Q: What surface does this antibody Fv cover on its target, an RNA-binding S4 domain-containing protein from Pseudomonadota?

Target: MAVHTFPLNADFIELHALLKVLGLAPSGGAAKTLVAEGQVRVDGEVETRKARKLRAGQVVHVGGEEIRVVGADGEAQV

Starting Fv: VH: DVKLQESGGGSVKLGGSLKLSCVVSGFTFSDYFMSWVRQTPEKRLELVAVIWRDGSQKYYPDNVKGRFTISRDNAENTLYLQMSSLKSEDTALYYCARERLLIAPYDYWGQGTSVTVSS VL: DIQLTQSPASLAVSLGQRATISCRASQSVLLEAVIVLHWYQHKPGQPPKLLIKYVKILESGVPARFSGSGSGTDFTLNIHPVEEEDTATYYCQHNYSNPPTFGGGTKLEIK

Modelled complex:
């Protein structure tokens, strides 16, 4: 499992946008399908809302990837 | 240990062709986007090509599009760059580099292989 | 294409002092809430080495004397205190859009 840091420079990012930006889905439509099909977890729970807002401190799991959403300074909860 | 080793560089005349290879080890090759990045004699760094993890998509900047082809063999842990119609401005040290995600930086680079294009 | 302009082109810094390297982007590199701007160190005879990712995050194993800052289109790499081993050329790079591009490089020498 690979761990990645995603430093937010905004209040949030929507789940489907995160997946697309990182190249974890080839298109926005594919990202929405992955979410709708229950292939993505947020903070350990399956998330099916494509527009789920992700904020600093949250963790996304999809495939073999773990994405840690952190503040712009790169801080994760210790 | 992560290793990337380029080969296939050398001297070639204008308009010639050359094929570069990059053999990798120490990581799951098919999990990574791969790029060729070159350093010109003026010490500028330039992307040459990028290929998706599964080889399904490729990108080339305009100055090499149509002349260069990136490819990968995930079973053989090898990345390739076929160069054709070589120009003097293609003279450079060619690196292969990996990135896990599209916007991620290149976390490991090879040692580079030198290409010299002469008249 | 996005142009990254580094300044100065070269600088000489006394051992133990601060080196400050600037990178200016021709447009914003903020992509969906992340600033996609990275820094590399390139020593002669070695491959480039990742130092800082996403403006401020140090790559694992990089000494704390390296730091990054910036927002909008203006970004800075700081080295304090400068050590002998820091002699290298430093590059900023964006991965906001295709093609990703690099700054022209800044050569740091220890005087």

A: It covers the strand and loop from His4 to Asn9, a nonpolar patch around Val21 and Leu22, and the acidic Glu65 and Asp73. Unprefixed residues are the target's; H: and L: mark the binder's heavy and light chains, each numbered sequentially. All structures and outcomes here are computed predictions, plausible but untested.

Q: What does the first step, H:R53G with L:L31I, do?

A: The modelled interaction gets weaker, so the starting design remains the baseline, which changes only when a step improves on it. Glycine removes the salt bridge from H:Arg53, in CDR-H2, to Glu65, while L:Ile31 still rests against Val21. The lost charge pair is the likelier cause.

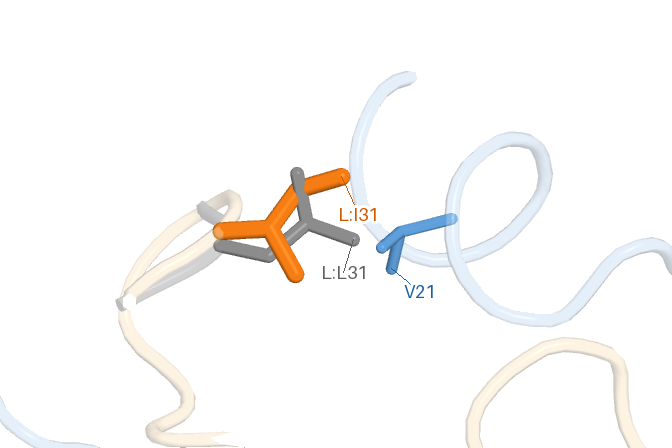
L:L31I is shown beside Val21, with the old side chain gray, the new one orange and the target blue. Here and below, any dashes link polar atoms that lie close in one sampled model; the description keeps to bonds found in a majority of the models.

Q: What about H:L102T, H:I103H and L:Y54W?

A: Predicted binding is about the same, and the baseline stays. In CDR-H3, H:Thr102 trades packing against Leu22 for hydrogen bonds to the backbone of Val21, Leu22 and Gly23. H:His103 also leaves Leu22, which L:Trp54 now reaches, and the H:Arg53 salt bridge disappears. Gains and losses may cancel.

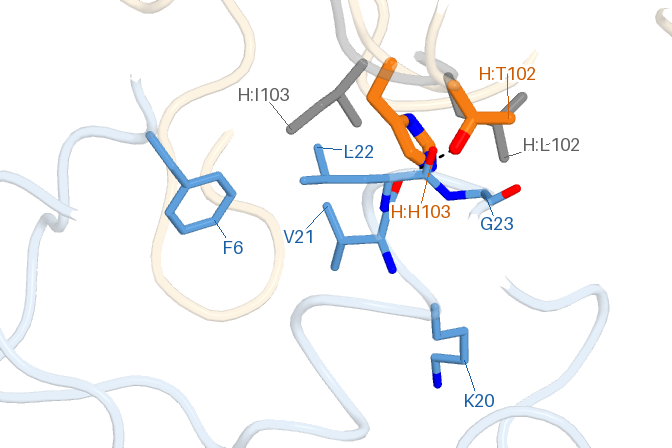
H:L102T and H:I103H are shown with Val21, Leu22 and Gly23.

Q: And H:R100V with L:L30I?

A: The calculation disfavors them. Valine keeps the contact H:Arg100 makes with His4 but cannot pair with Glu65, and H:Leu102 stops packing against Leu22. L:Leu30 only grazes Asn9 to begin with, so the heavy-chain swap probably matters more.

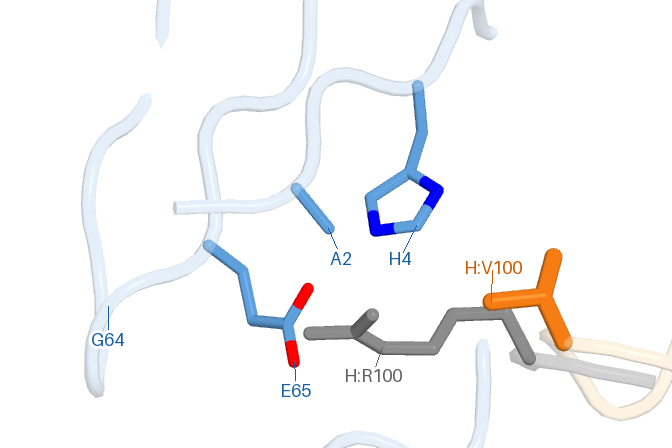
H:R100V is shown with His4 and Glu65.

Q: How do H:F33L and H:L102W fare?

A: They are predicted to weaken binding. H:Leu102 lies against Leu22 and Gly23, with a backbone hydrogen bond to Leu22; tryptophan, perhaps too bulky, merely brushes Leu22. The faint contact of H:Phe33 with Gly23 also goes.

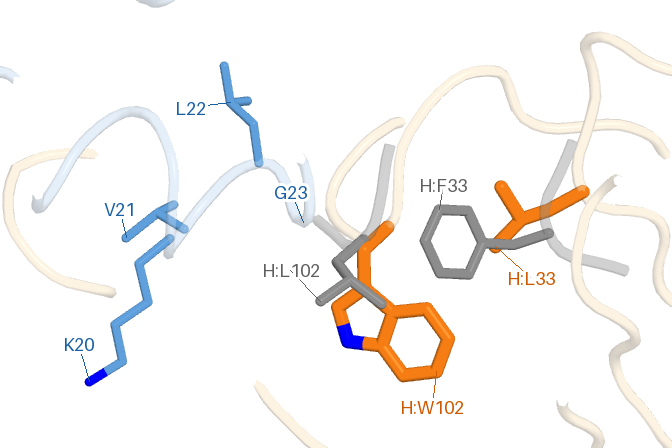
H:L102W and H:F33L are shown with Leu22 and Gly23.

Q: What happens with H:R100Q and L:L31F?

A: The modelled interaction gets much weaker. Neutral glutamine stays against His4 without the Glu65 salt bridge, and H:Leu102 loses both its packing and its backbone bond with Leu22. L:Phe31 still meets Val21, leaving its share of the loss unclear.

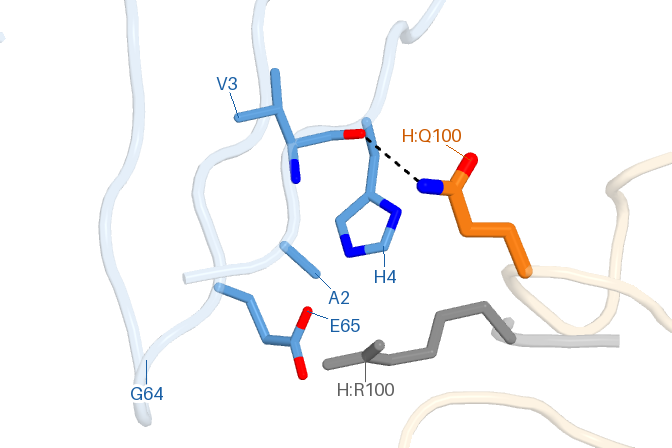
H:R100Q is shown with His4 and Glu65.

Q: And H:L102I with L:Y54Q?

A: This step is strongly disfavored by the calculation. No reliable bound arrangement emerges, so new contacts cannot be read. In the baseline, H:Leu102 covers Leu22 and Gly23, and L:Tyr54 in CDR-L2 lies against Pro7. Aromatic rings pack well against proline, so removing this one may be costly.

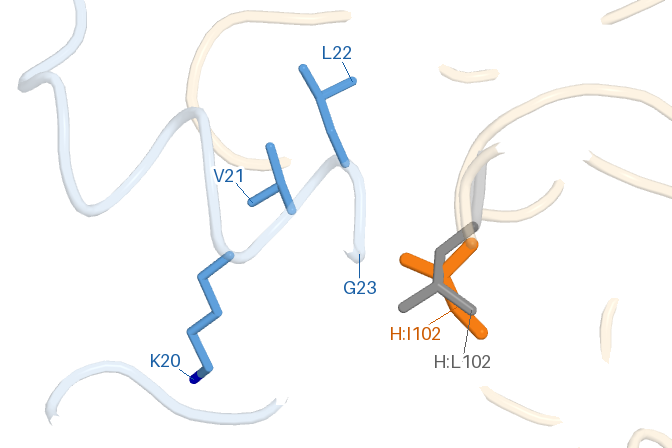
H:L102I is shown with Leu22 and Gly23.

Q: What do H:R100L and L:V34I do?

A: Binding is predicted to weaken. L:Ile34 keeps valine's contacts with Phe6 and Pro7. H:Leu100 retains His4 but gives up Glu65, and its loop neighbors slip off Leu22 and Leu24, suggesting that nonpolar bulk cannot replace arginine here.

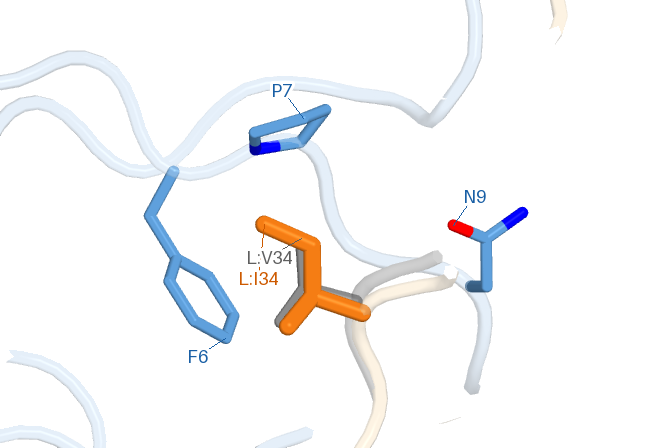
L:V34I is shown with Phe6, Pro7 and Asn9.

Q: How about H:L101T with L:I57D?

A: The calculation heavily disfavors the pair and cannot place the binder with confidence. In the baseline, H:Leu101 touches His4, Leu22 and Leu24, while L:Ile57 touches Pro7 and Gly74. An aspartate near Asp73 might be repelled, but neither swap is isolated.

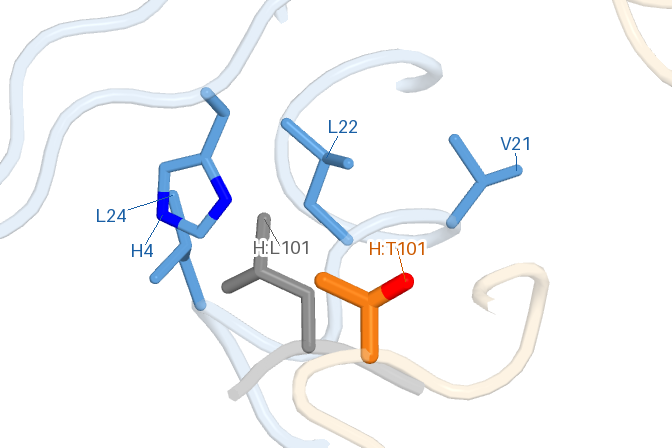
H:L101T is shown with His4, Leu22 and Leu24.

Q: What comes of H:F33H, H:L102M and L:V34T?

A: The modelled interaction gets stronger, and all three enter the baseline. L:Thr34 in CDR-L1, shaped like valine but bearing a hydroxyl, stays against Phe6 and hydrogen-bonds to the Pro7 backbone. Flexible H:Met102 preserves leucine's contacts, while H:His33 makes no lasting contact. The new hydrogen bond may contribute, though the credit belongs to the set.

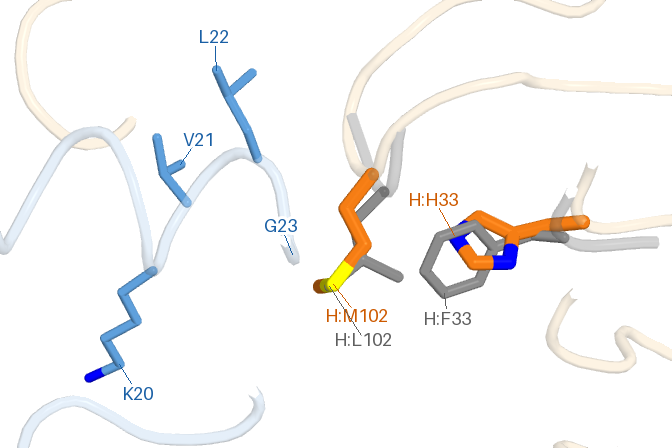
H:L102M and H:F33H are shown with Leu22 and Gly23.

Q: And H:I103V with L:Y54I?

A: They are predicted to weaken binding greatly, leaving no dependable bound structure. Valine shortens a side chain that sits on the nonpolar patch, and isoleucine removes the ring against Pro7. Either could loosen the fit.

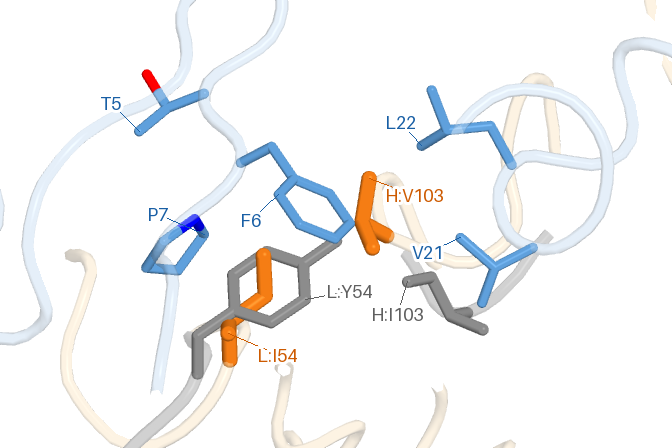
H:I103V and L:Y54I are shown with Pro7, Val21 and Leu22.

Q: What about H:R100K, L:T34S and L:I35V?

A: The modelled interaction becomes far weaker. The smaller light-chain residues keep their contacts with Phe6, Pro7 and Asn9, but H:Lys100 only skims Ala2, His4 and Glu65. Positive charge alone seems insufficient; arginine's reach and broad, flat tip may be needed.

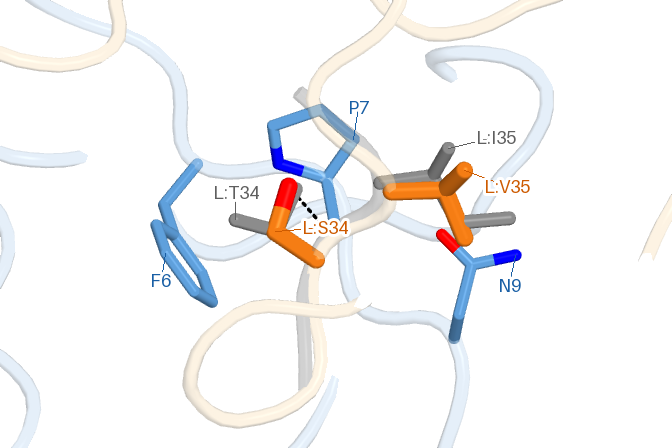
L:T34S and L:I35V are shown with Phe6, Pro7 and Asn9.

Q: How do H:R53K and H:L101D fare?

A: The calculation favors them, and both join the baseline. H:Lys53 keeps the Glu65 salt bridge. H:Asp101 gives up Leu24 but still touches His4 and Leu22, adding a hydrogen bond to His4. H:Arg100 gains hydrogen bonds to His4 and the Ala2 backbone. This polar network plausibly outweighs the lost packing.

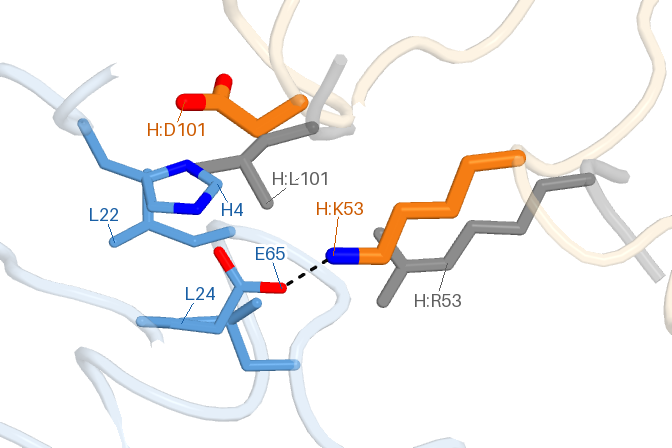
H:L101D and H:R53K are shown with His4, Leu22 and Glu65.

Q: And H:Y32M with L:A33P?

A: Predicted binding weakens sharply, and the binder's placement becomes uncertain. L:Ala33 shares a backbone hydrogen bond with Asn9, which proline, rigid and lacking an amide hydrogen, could disrupt. H:Tyr32 has only marginal contact with Ala2, making its swap the less likely cause.

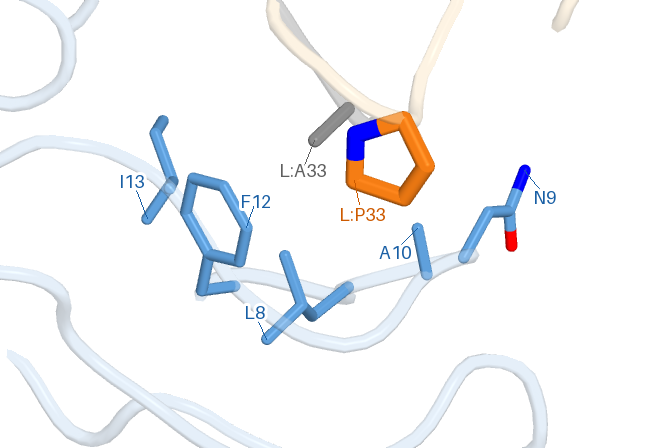
L:A33P is shown with Leu8, Asn9 and Ala10.

Q: What do L:E32T and L:A33V do?

A: They are disfavored by the calculation. L:Val33 keeps the Asn9 bond and adds packing with Phe6, Leu8, Ala10 and Ile13. However, the shorter L:Thr32 loses glutamate's close fit against Ala17 and Val21. That loss may dominate, or valine may crowd the loop.

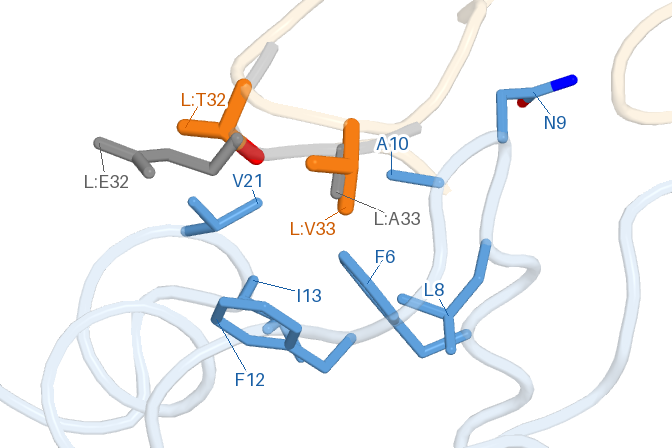
L:A33V and L:E32T are shown with Asn9, Ile13 and Val21.

Q: What happens with L:Y54F and L:Y96R?

A: These swaps are predicted to strengthen binding and pass into the baseline. L:Phe54 still lies against Pro7, so the hydroxyl appears dispensable. Neither L:Tyr96 nor L:Arg96, in CDR-L3, consistently touches the target. The contacts do not explain the gain.

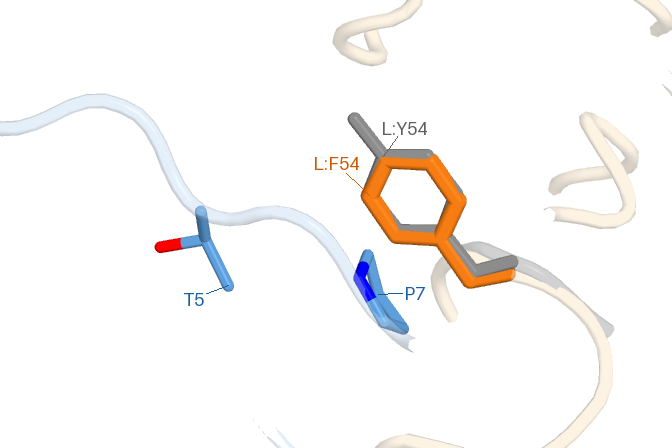
L:Y54F is shown with Thr5 and Pro7.

Q: And H:K53N with L:F54Q?

A: The modelled interaction gets much weaker, with no trustworthy complex to inspect. Neutral amides replace both the charge facing Glu65 and the ring against Pro7, and either loss could matter.

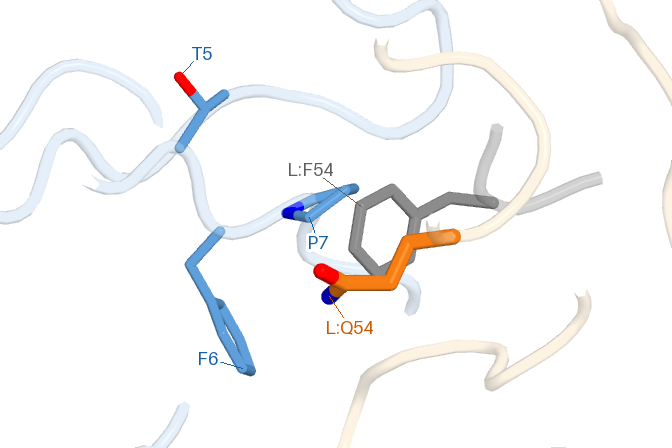
L:F54Q is shown with Thr5, Phe6 and Pro7.

Q: How about H:A104T with L:N98D?

A: The calculation disfavors this step. Neither position holds the target before or after, but H:Tyr32 loses contact with Ala2, and H:Arg100 loses its bond to that residue's backbone. The effect may be indirect.

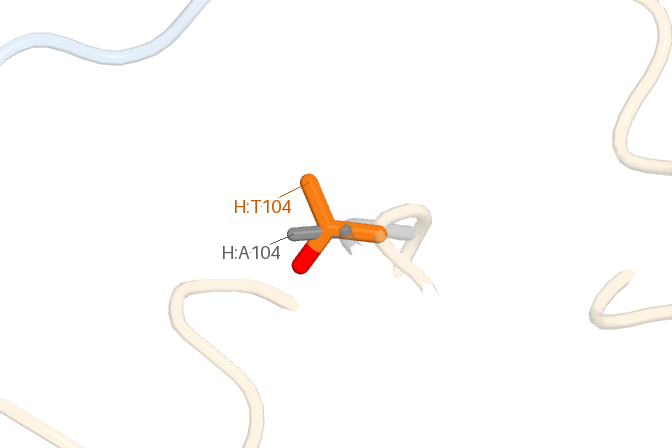
H:A104T is shown with no target residue close enough to draw.

Q: Which design is best overall?

A: The baseline carrying H:F33H, H:R53K, H:L101D, H:L102M, L:V34T, L:Y54F and L:Y96R. Its predicted binding is far stronger than the start's, and its interface is modelled with confidence.

Final Fv: VH: DVKLQESGGGSVKLGGSLKLSCVVSGFTFSDYHMSWVRQTPEKRLELVAVIWKDGSQKYYPDNVKGRFTISRDNAENTLYLQMSSLKSEDTALYYCARERDMIAPYDYWGQGTSVTVSS VL: DIQLTQSPASLAVSLGQRATISCRASQSVLLEATIVLHWYQHKPGQPPKLLIKFVKILESGVPARFSGSGSGTDFTLNIHPVEEEDTATYYCQHNRSNPPTFGGGTKLEIK

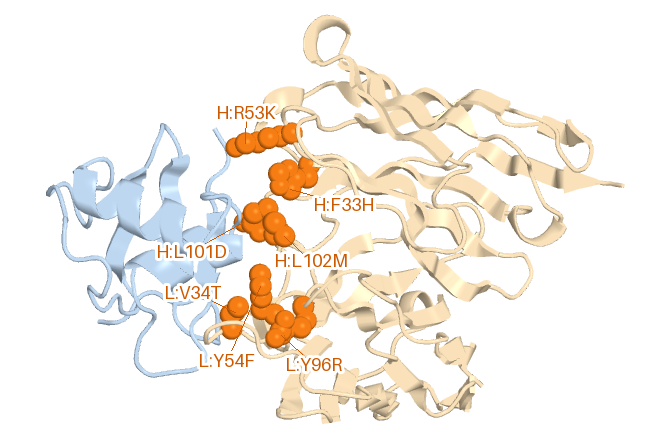
The final complex shows the target in pale blue and the binder in pale orange, with changed side chains as orange spheres.

Q: What does this target want from a binder?

A: The swaps come in groups, so single-position preferences are inferences. Around His4 and Glu65, the predictions favor H:Arg100, a hydrogen-bonding H:Asp101 and a positive residue such as H:Lys53. Over Leu22, they favor the moderately sized, nonpolar H:Met102 and H:Ile103. From Phe6 to Asn9, they favor an aromatic L:Phe54, a nonpolar L:Ile57, the hydroxyl of L:Thr34 and a small L:Ala33 with its backbone free to pair.

They disfavor designs that replace H:Arg100, even with lysine, neutralize H:Lys53, remove the ring against Pro7, or put tryptophan at H:102, proline at L:33 or aspartate at L:57.